# Antibody Fv variants against UPF0201 protein Pcal_0593

The target is UPF0201 protein Pcal_0593 from *Pyrobaculum calidifontis*.

Target sequence: MRVEAVVEVRLTEDKKKVLKALENVFTPVNIREEPSDVGVVLISTCDGHKCLEKLRGAIWRQGIQDAARSVISKGVVGEDTVIFSINKQAAYVGVVSFVTEPGESPLGPITFTVKTSNVRQFIDWLAPRTYRGKVYYEAPPPD

Starting heavy (HC) and light (LC) chains, each numbered sequentially: VH: QVQLVQSGAEVKKPGASVKVSCKAFGYTFTDYIMHWVRQAPGQGLEWVGWINPEKGETNYAQKFQGRVTMTRDTSISTAYMELSRLRSDDTAVYYCARGFGLFFFFPIWGQGTMVTVSS VL: DIQMTQSPSSVSASVGDRVTIACRASESGNIKVNWYQQRPGKAPQLLIYANFNLHSGVPSRFSGSGSGTDFTLTINSLQPEDFATYYCQQINSKRSTFGGGTKLEIK

Predicted complex (target, then binder):
Amino acid sequence: MRVEAVVEVRLTEDKKKVLKALENVFTPVNIREEPSDVGVVLISTCDGHKCLEKLRGAIWRQGIQDAARSVISKGVVGEDTVIFSINKQAAYVGVVSFVTEPGESPLGPITFTVKTSNVRQFIDWLAPRTYRGKVYYEAPPPD
Amino acid sequence: QVQLVQSGAEVKKPGASVKVSCKAFGYTFTDYIMHWVRQAPGQGLEWVGWINPEKGETNYAQKFQGRVTMTRDTSISTAYMELSRLRSDDTAVYYCARGFGLFFFFPIWGQGTMVTVSS
Amino acid sequence: DIQMTQSPSSVSASVGDRVTIACRASESGNIKVNWYQQRPGKAPQLLIYANFNLHSGVPSRFSGSGSGTDFTLTINSLQPEDFATYYCQQINSKRSTFGGGTKLEIK
């Protein structure tokens, strides 16, 4: 499994605060920067699932697994790729709020891309279905 | 600034080959897949294929399989596309376009290289 | 490869109009669509990726929607700089195809 997290730092923003937002939901192995038309883009990649444990923890603590599952399942591309975005400002305060429409994150979202041989197992691990607010099946992490 | 700069226009005869270069600036060349897209005069965009500059693996559109070869030189941050056995309907502007991470969308494009195939 | 049928091939509109451009995939599945703007003599520019995500610096009057096989680009309150050709692009994890294009002309 390979994961990429991408977030913009607009000219009006503090890079340290944007990095904190990313670190609240992701464990970056490395971070590279690229200039953009509106500031800087921070890009972090990792191999394996461990960099997403903070995101998973936040989804489960907030009790939003079913909502997250719905959004993330709609982010599947082809056979091996999942793309989804969360609100950067919410992430700064440790809250996961999925972005599904333009303008929901006016300073740009945090976008995650996951490549995995088992998309279903990834989704089941990250955002399992619940019954009466409880998780009854915990999938193993994917590859 | 992130930029892709392509080689100049070329005029070729049918049956010849052409090699277009694309030099990358302002980013780590090996971190991103390079795509090639062409556009015949007055026509739409046509995806040709991609190269991963890190290991040199490639993937070509079925239409170009057997006629296109994509290579790179990581020491000068340059990607190449060679098209052989040229025909008049290969007359087009050829663009390099940088992918973004693990996705096939192209935020960065070269300026284009006109290739004219005429007898 | 998945074919993308784009319609209309051209449209005439006035500044301030709302314009909608459609793109349809030949197969259903896990397909996402990107949208590009191309001005005459220039390389294409990314507008929207993965159906609805606005690329950095793109005005909010551009929006994307759709799922399955049917996708749209909408321009609200058309501006003079929006007269260009628009392309959809399907992505999957390995290959890509473009739609045939829609030329947006001033009325």
């Amino acid at each position: 499994m390979r994961v990429e997290a991408v977030v913009e730092v607009r000219l009006t923003e503090d890079k340290k605060k944007v990095l904190k937002a990313l670190e609240n939901v992701f464990t970056p192995v490395n971070i590279r920067e690229e200039p953009s038309d509106v500031g800087v883009v921070l890009i972090s990649t990792c191999d394996g699932h461990k960099c997403l444990e903070k995101l998973r923890g936040a989804i489960w603590r907030q009790g939003i697994q079913d909502a997250a599952r719905s959004v993330i399942s709609k982010g599947v591309v082809g056979e091996d790729t999942v793309i989804f975005s969360i609100n950067k400002q919410a992430a700064y305060v440790g809250v996961v709020s999925f972005v599904t429409e333009p303008g929901e994150s006016p300073l740009g979202p945090i976008t995650f891309t996951v490549k995995t041989s088992n998309v279903r197992q990834f989704i089941d691990w990250l955002a399992p279905r619940t019954y009466r607010g409880k998780v009854y099946y915990e999938a193993p992490p994917p590859d | 600034q992130v930029q892709l700069v392509q080689s100049g226009a070329e005029v070729k005869k049918p049956g010849a080959s052409v090699k277009v270069s694309c030099k990358a600036f302002g980013y780590t060349f090996t971190d991103y897949i390079m795509h090639w897209v062409r556009q015949a005069p007055g026509q739409g965009l046509e995806w040709v294929g991609w190269i991963n500059p890190e290991k040199g693996e490639t993937n070509y559109a079925q239409k170009f399989q057997g006629r296109v070869t994509m290579t790179r030189d990581t020491s000068i941050s340059t990607a190449y596309m060679e098209l052989s056995r040229l025909r008049s309907d290969d007359t087009a502007v050829y663009y390099c376009a940088r992918g973004f991470g693990l996705f096939f969308f192209f935020p960065i494009w070269g300026q284009g290289t006109m290739v004219t195939v005429s007898s | 490869d998945i074919q993308m049928t784009q319609s209309p091939s051209s449209v005439s509109a006035s500044v301030g109009d709302r314009v909608t451009i459609a793109c349809r995939a030949s197969e259903s599945g896990n397909i996402k669509v990107n949208w590009y703007q191309q001005r005459p003599g220039k390389a294409p520019q990314l507008l929207i990726y993965a159906n609805f995500n606005l690329h950095s610096g793109v005005p909010s009057r551009f929006s994307g929607s759709g799922s399955g096989t049917d996708f749209t680009l909408t321009i609200n309150s058309l501006q003079p700089e929006d007269f260009a050709t628009y392309y959809c692009q399907q992505i999957n994890s390995k290959r890509s195809t473009f739609g045939g294009g829609t030329k947006l002309e001033i009325k």

All structures and binding outcomes here are computational predictions, and none has been measured experimentally.

## 1. HC Y32R and F103H

In the starting design, the initial reference, HC Tyr32 hydrogen-bonds to target Arg32 and Glu34, and HC Phe103 rests against target Ile83. The variant is probably inferior by the score and is not kept. The new arginine pairs with Glu34 but sits near target Arg32, while the histidine finds no lasting partner. Charge repulsion or lost hydrophobic contact could be responsible.

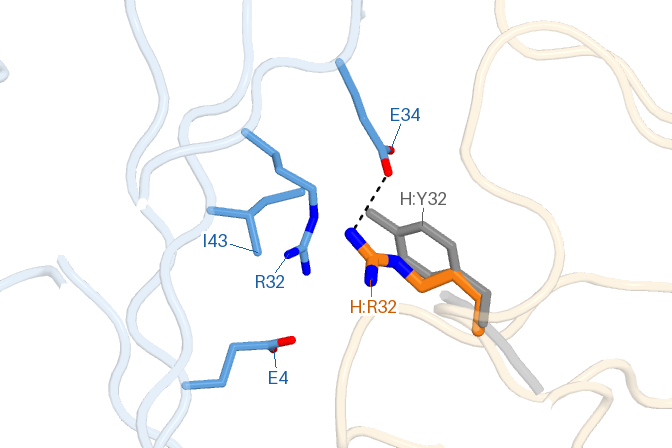
HC Y32R, with the old side chain in gray, the new one in orange, and target Glu4, Arg32, Glu34 and Ile43 in blue. Dashes in these pictures mark polar contacts in a single prediction; the text follows the consensus of the predictions, so the two can differ.

## 2. LC F52Y

LC Phe52 lies against the target loop at Thr100, Glu101 and Pro102. The prediction is essentially unchanged, and the reference stays. Tyrosine keeps the Thr100 and Pro102 contacts, suggesting that the shared aromatic ring does the work and the hydroxyl adds little.

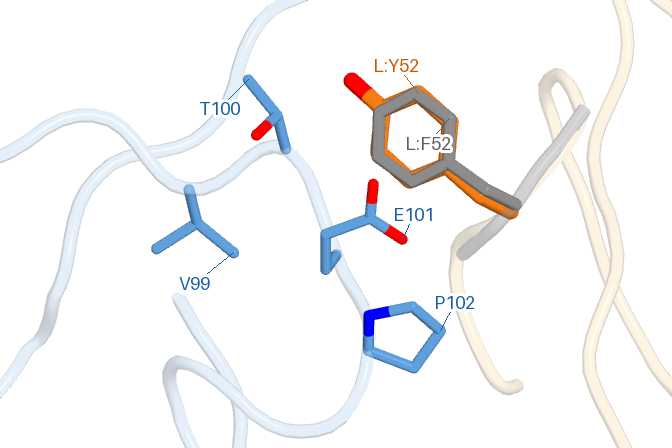
LC F52Y beside target Val99 to Pro102.

## 3. LC S56Q and S93R

LC Ser56 hydrogen-bonds to target Glu8, and LC Ser93 to target Asp80. Replacing both is predicted to destabilize the complex greatly, and the variant is dropped. The Fv can no longer be placed reliably, so its contacts cannot be read. Longer side chains may not fit where serines meet these carboxylates, though either edit could be at fault.

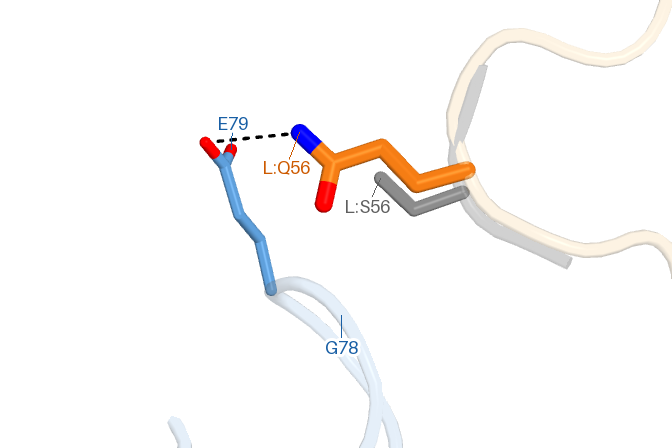
LC S56Q near target Gly78 and Glu79, with the old binder superposed on the new pose.

## 4. HC G101L and LC I91F

HC Gly101 only grazes target Glu4, as LC Ile91 does target Val77. This variant comes out ahead in the prediction and becomes the reference. The leucine leans on target Arg2, the phenylalanine covers target Val77 and Ile83, and LC Ser93 also gains contact with Val77. Both larger side chains plausibly fill space at the interface, but their contributions cannot be separated.

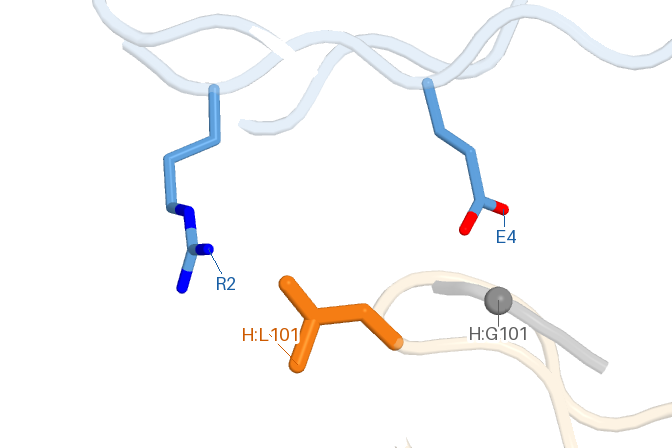
HC G101L with target Arg2 and Glu4.

## 5. HC F103N

HC Phe103 now touches target Ile83 and Thr113. The edit is computed to be roughly neutral and is not adopted. Asparagine hydrogen-bonds to Thr113, which may compensate for the lost ring contacts.

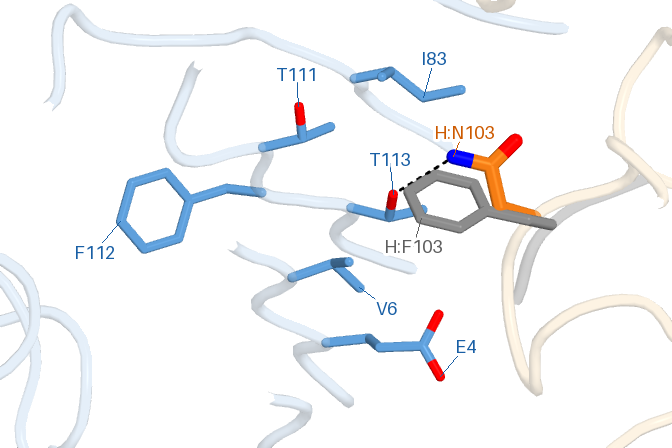
HC F103N among target Ile83, Thr111 and Thr113.

## 6. HC F103Q and LC K94N

HC Phe103 sits against target Ile83 and Thr113, whereas LC Lys94 scarcely reaches target Asp80. The pair is expected to reduce affinity, so the reference stands. The glutamine touches and hydrogen-bonds to Thr113, and the asparagine brushes target Lys115. Elsewhere, LC Ser93 leaves target Val77, and the bond from LC Ser56 to target Glu8 shifts to the backbone. Removing a positive charge near Asp80 might matter, but neither edit is isolated.

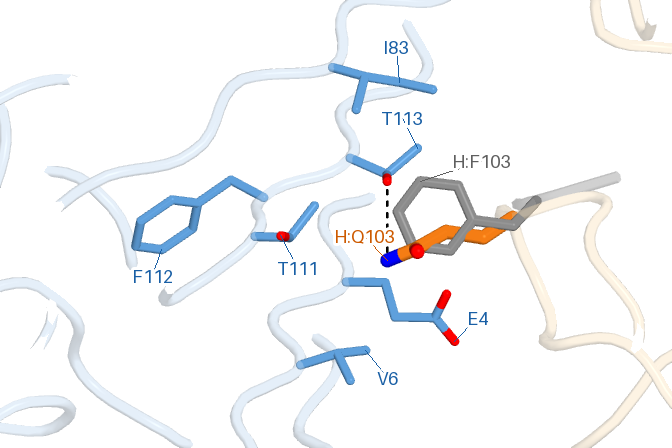
HC F103Q with target Ile83, Thr111 and Thr113.

## 7. LC F52L and S93K

LC Phe52 spans target Val99 to Pro102, while LC Ser93 touches target Val77 and hydrogen-bonds to Asp80. The variant comes out behind in the prediction and is set aside. The Fv docks differently, with the leucine just reaching target Glu4 and the lysine lacking a consistent partner. The original pose may depend on the ring, the serine or both.

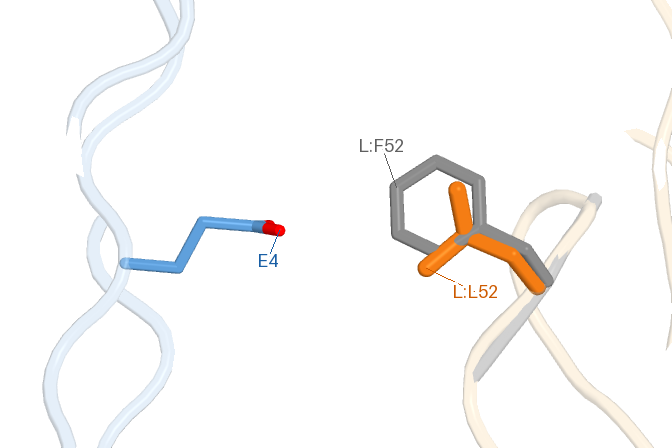
LC F52L near target Glu4, with the old binder overlaid on the new pose.

## 8. LC N30F

LC Asn30 lies along target Val76, Val77 and Gly78, bonding to the Gly78 backbone through both its own backbone and its side chain. Phenylalanine is computed to be unfavorable, and asparagine stays. The ring contacts Val76 and the bond between backbones survives, but the side-chain bond is lost, as is that from LC Lys32 to the target Lys74 backbone. Hydrophobic bulk seems a poor substitute for polar recognition of this loop.

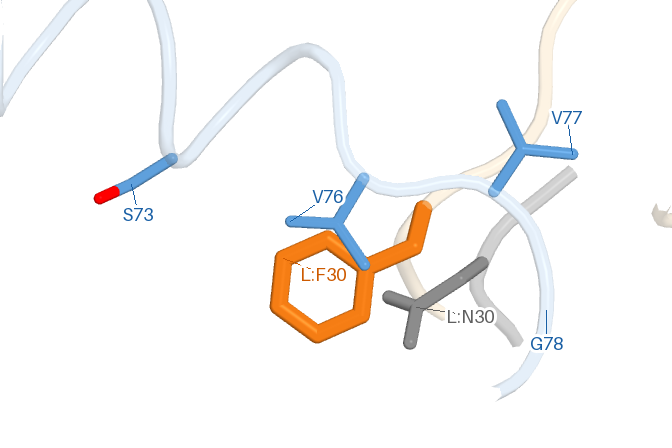
LC N30F beside target Ser73, Val76, Val77 and Gly78.

## 9. HC F103Q and LC N53L

HC Phe103 contacts target Ile83 and Thr113, and LC Asn53 skims target Ser85 and Pro109. Far superior by the score, this variant becomes the reference. The glutamine lies against Thr113 and hydrogen-bonds to it, while the leucine makes only glancing contact with target Ser85, Pro109 and Thr111.

An amide suits a threonine hydroxyl, and leucine may be easier than asparagine to shield from water. The contrast with variant 6 suggests that the edit accompanying F103Q matters, but neither is tested alone, and the contacts do not explain the size of the gain.

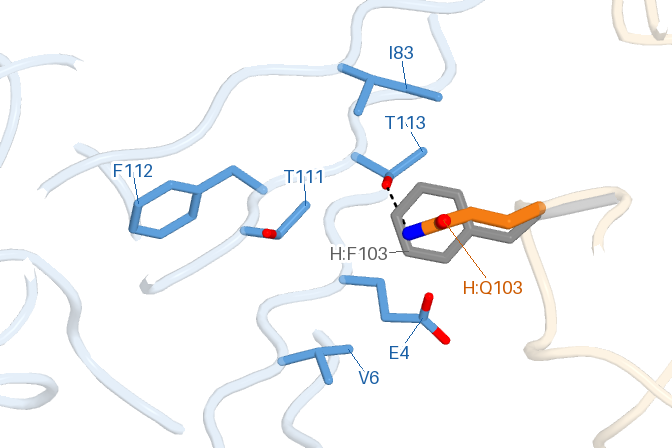
HC F103Q facing target Ile83, Thr111 and Thr113.

## 10. LC K32M and L53T

LC Lys32 hydrogen-bonds to the backbone of target Lys74 and runs along Gly75 and Val77; LC Leu53 lightly touches target Ser85, Pro109 and Thr111. The edits are expected to reduce affinity sharply and are discarded. No dependable binding pose emerges. Methionine lacks the amine that bonds to the target backbone, a plausible cause, although the threonine may contribute.

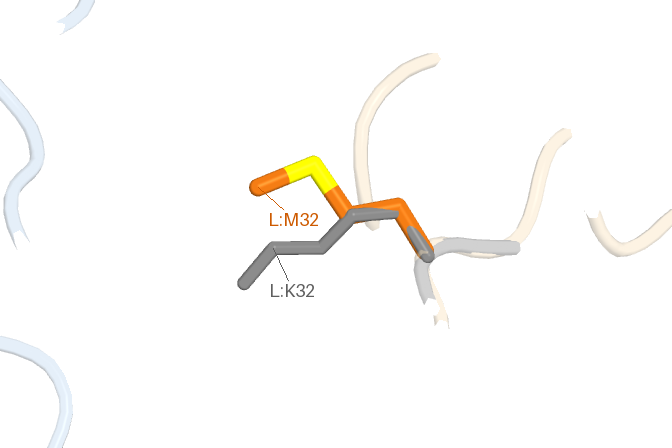
LC K32M, with the old binder superposed on the new pose and no target residue close enough to draw.

## 11. HC G99S

HC Gly99 has no persistent contact with the target. The variant is about level with the reference, which is retained. Serine also stays clear of the target, and contacts gained elsewhere with target Arg32 may balance those lost with target Arg2 and Lys74.

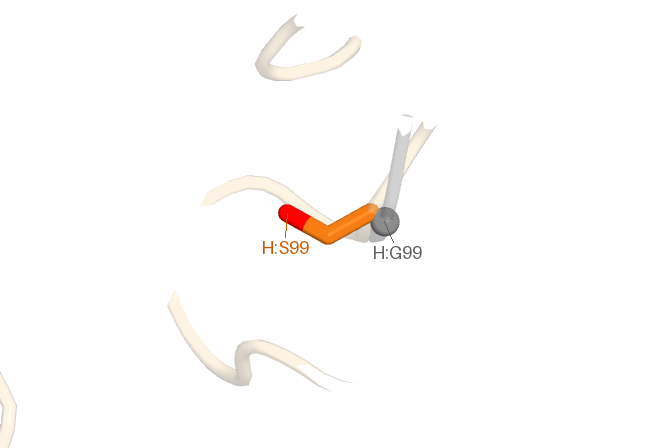
HC G99S, with no target residue near enough to show.

## 12. LC N51D

LC Asn51 does not consistently touch the target. Aspartate is predicted to stabilize the complex and is carried forward. It makes no lasting target contact either, and the only gain is packing between HC Asp31 and target Arg32. An electrostatic or loop-shaping effect is possible, but the contacts leave the result unexplained.

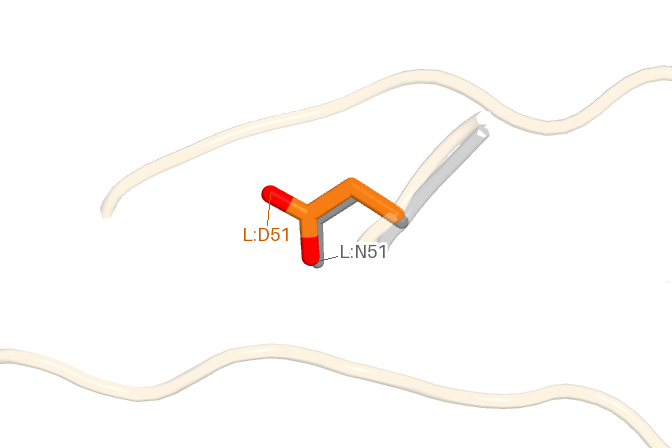
LC N51D, with no target residue within drawing range.

## 13. HC R98K and LC F52S

HC Arg98 forms a salt bridge with target Glu34, and LC Phe52 covers target Val99 to Pro102. The variant falls far behind in the prediction and is rejected. Lysine preserves the salt bridge, but serine reaches only Pro102, and HC Tyr32 loses its hydrogen bonds to target Arg32 and Glu34. The cost could come from uncovering the loop, disturbing the polar network, or both.

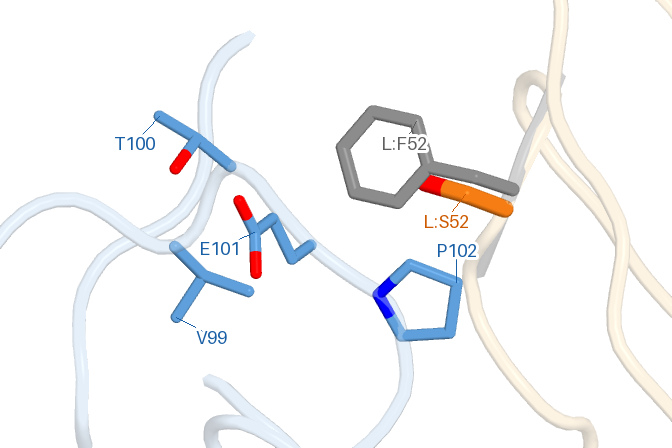
LC F52S with target Val99 to Pro102.

## 14. LC F91Y

LC Phe91 rests on target Val77 and Ile83. Predicted affinity hardly changes, and phenylalanine is retained. Tyrosine keeps the Val77 contact while LC Lys32 takes up Ile83, which may explain why the hydroxyl is tolerated.

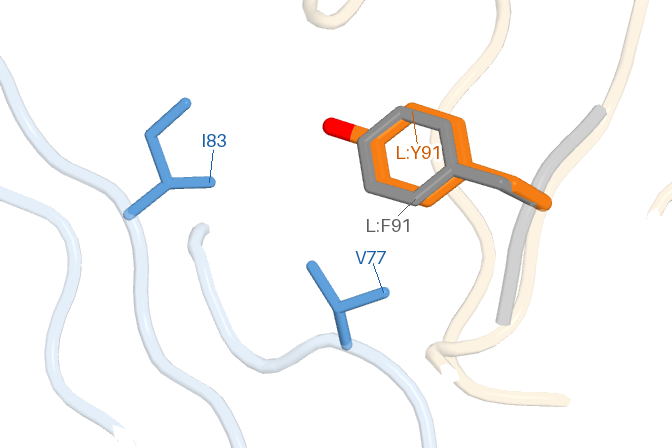
LC F91Y with target Val77 and Ile83.

## 15. HC D31W and LC N92L

HC Asp31 lies against target Arg32 in a salt bridge, and LC Asn92 has marginal contact with target Val77 and Gly78. The combination is computed to be strongly unfavorable and is not kept. Tryptophan touches Arg32 without pairing with its charge, and the leucine remains peripheral. HC Gln103 also parts from target Thr113, and HC Leu101 from target Arg2. The missing salt bridge is a likely contributor, though it is not tested separately.

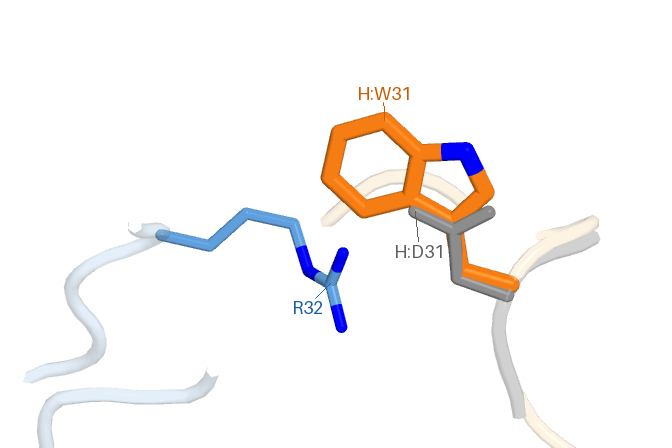
HC D31W beside target Arg32.

## 16. HC L101P and LC F52H

HC Leu101 contacts target Arg2 and hydrogen-bonds through its backbone to target Glu4; LC Phe52 lies across target Val99 to Pro102. The variant is inferior by the score, leaving the reference in place. The pose changes, bringing the proline against target Lys74 and the histidine just within reach of Glu4. Proline constrains the backbone and lacks an amide hydrogen, and histidine is more polar than phenylalanine, so either could unsettle the original arrangement.

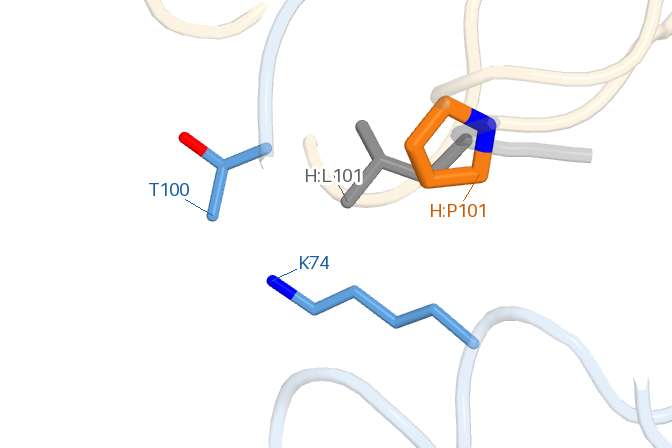
HC L101P near target Lys74 and Thr100, with the old binder overlaid on the new pose.

## 17. LC F52Y and F91L

LC Phe52 contacts target Val99 to Pro102, and LC Phe91 contacts target Val77 and Ile83. Together the edits are predicted to destabilize the complex severely, and neither is adopted. The tyrosine retains only Thr100 and the leucine only Val77. Since F52Y is neutral in variant 2, losing the ring at LC 91 is a reasonable suspect. The background differs, however, and the edits may interact.

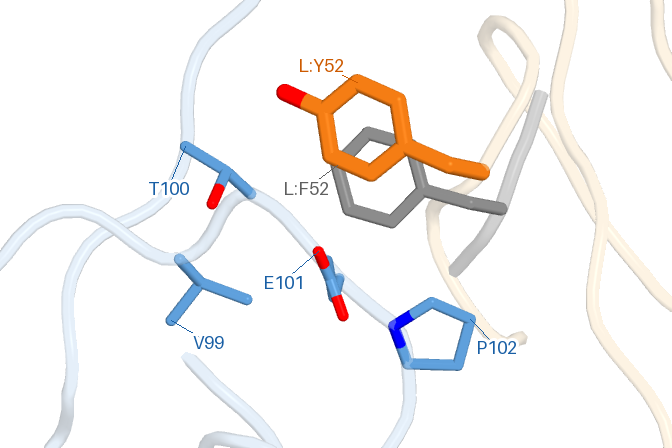
LC F52Y against target Val99 to Pro102.

## 18. LC N30Y

LC Asn30 follows target Val76 to Gly78, its side chain bonded to the Gly78 backbone. Tyrosine is expected to reduce affinity greatly, so the reference holds. The packing and the bond between backbones persist, but the side-chain bond disappears, as does that between HC Tyr32 and target Arg32. Together with variant 8, this suggests that the loop favors a compact amide over an aromatic ring.

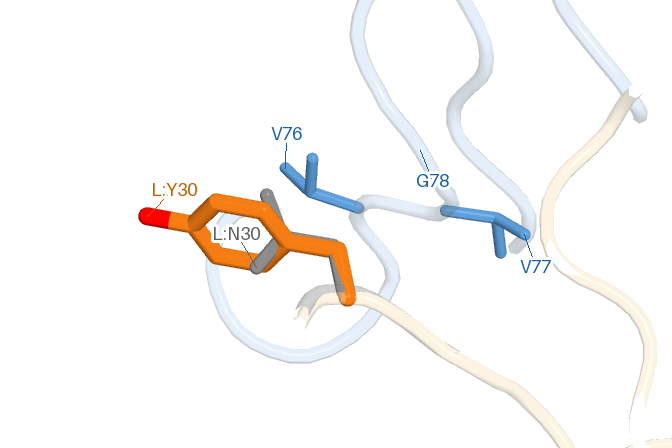
LC N30Y with target Val76, Val77 and Gly78.

## Final design and target preferences

The best design is variant 12, which carries HC G101L and F103Q with LC N51D, N53L and I91F. It comes out far ahead of the start in the prediction, and its interface is modelled with confidence.

Final sequences: VH: QVQLVQSGAEVKKPGASVKVSCKAFGYTFTDYIMHWVRQAPGQGLEWVGWINPEKGETNYAQKFQGRVTMTRDTSISTAYMELSRLRSDDTAVYYCARGFLLQFFFPIWGQGTMVTVSS VL: DIQMTQSPSSVSASVGDRVTIACRASESGNIKVNWYQQRPGKAPQLLIYADFLLHSGVPSRFSGSGSGTDFTLTINSLQPEDFATYYCQQFNSKRSTFGGGTKLEIK

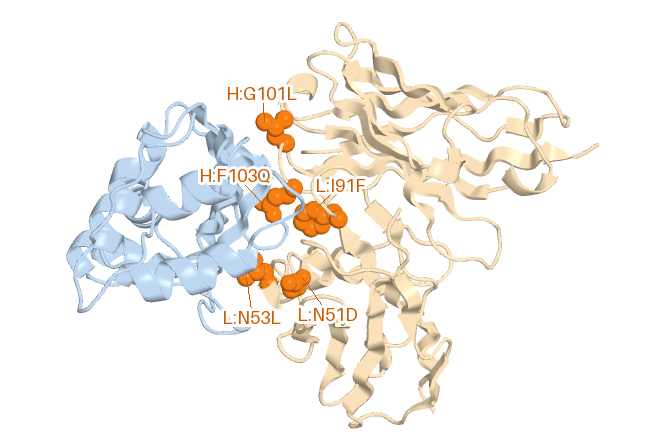
The final complex, with the target in pale blue, the binder in pale orange and side chains that differ from the start as orange spheres.

On the HC, the predictions favor complementary charges, with Asp31 facing target Arg32, Arg98 facing target Glu34, and Tyr32 hydrogen-bonding to both target residues. Hydrophobic HC Phe100, Leu101 and Leu102 cover the target strands around Arg2, Glu4 and Val6. HC 103 accepts an amide that bonds to target Thr113, and the best combination pairs glutamine there with LC Leu53.

On the LC, they favor aromatic rings at 52, against target Val99 to Pro102, and at 91, against target Val77 and Ile83. Polar LC Asn30 and Lys32 engage the target backbone, while small LC Ser56 and Ser93 meet target Glu8 and Asp80. LC Asp51 is preferred despite having no steady target contact.

The predictions disfavor phenylalanine or tyrosine at LC 30. On the less direct evidence of paired edits, they also argue against long basic residues at LC 93, smaller replacements for the rings at LC 52 and 91, proline at HC 101, and removing the charge of HC Asp31 or LC Lys32.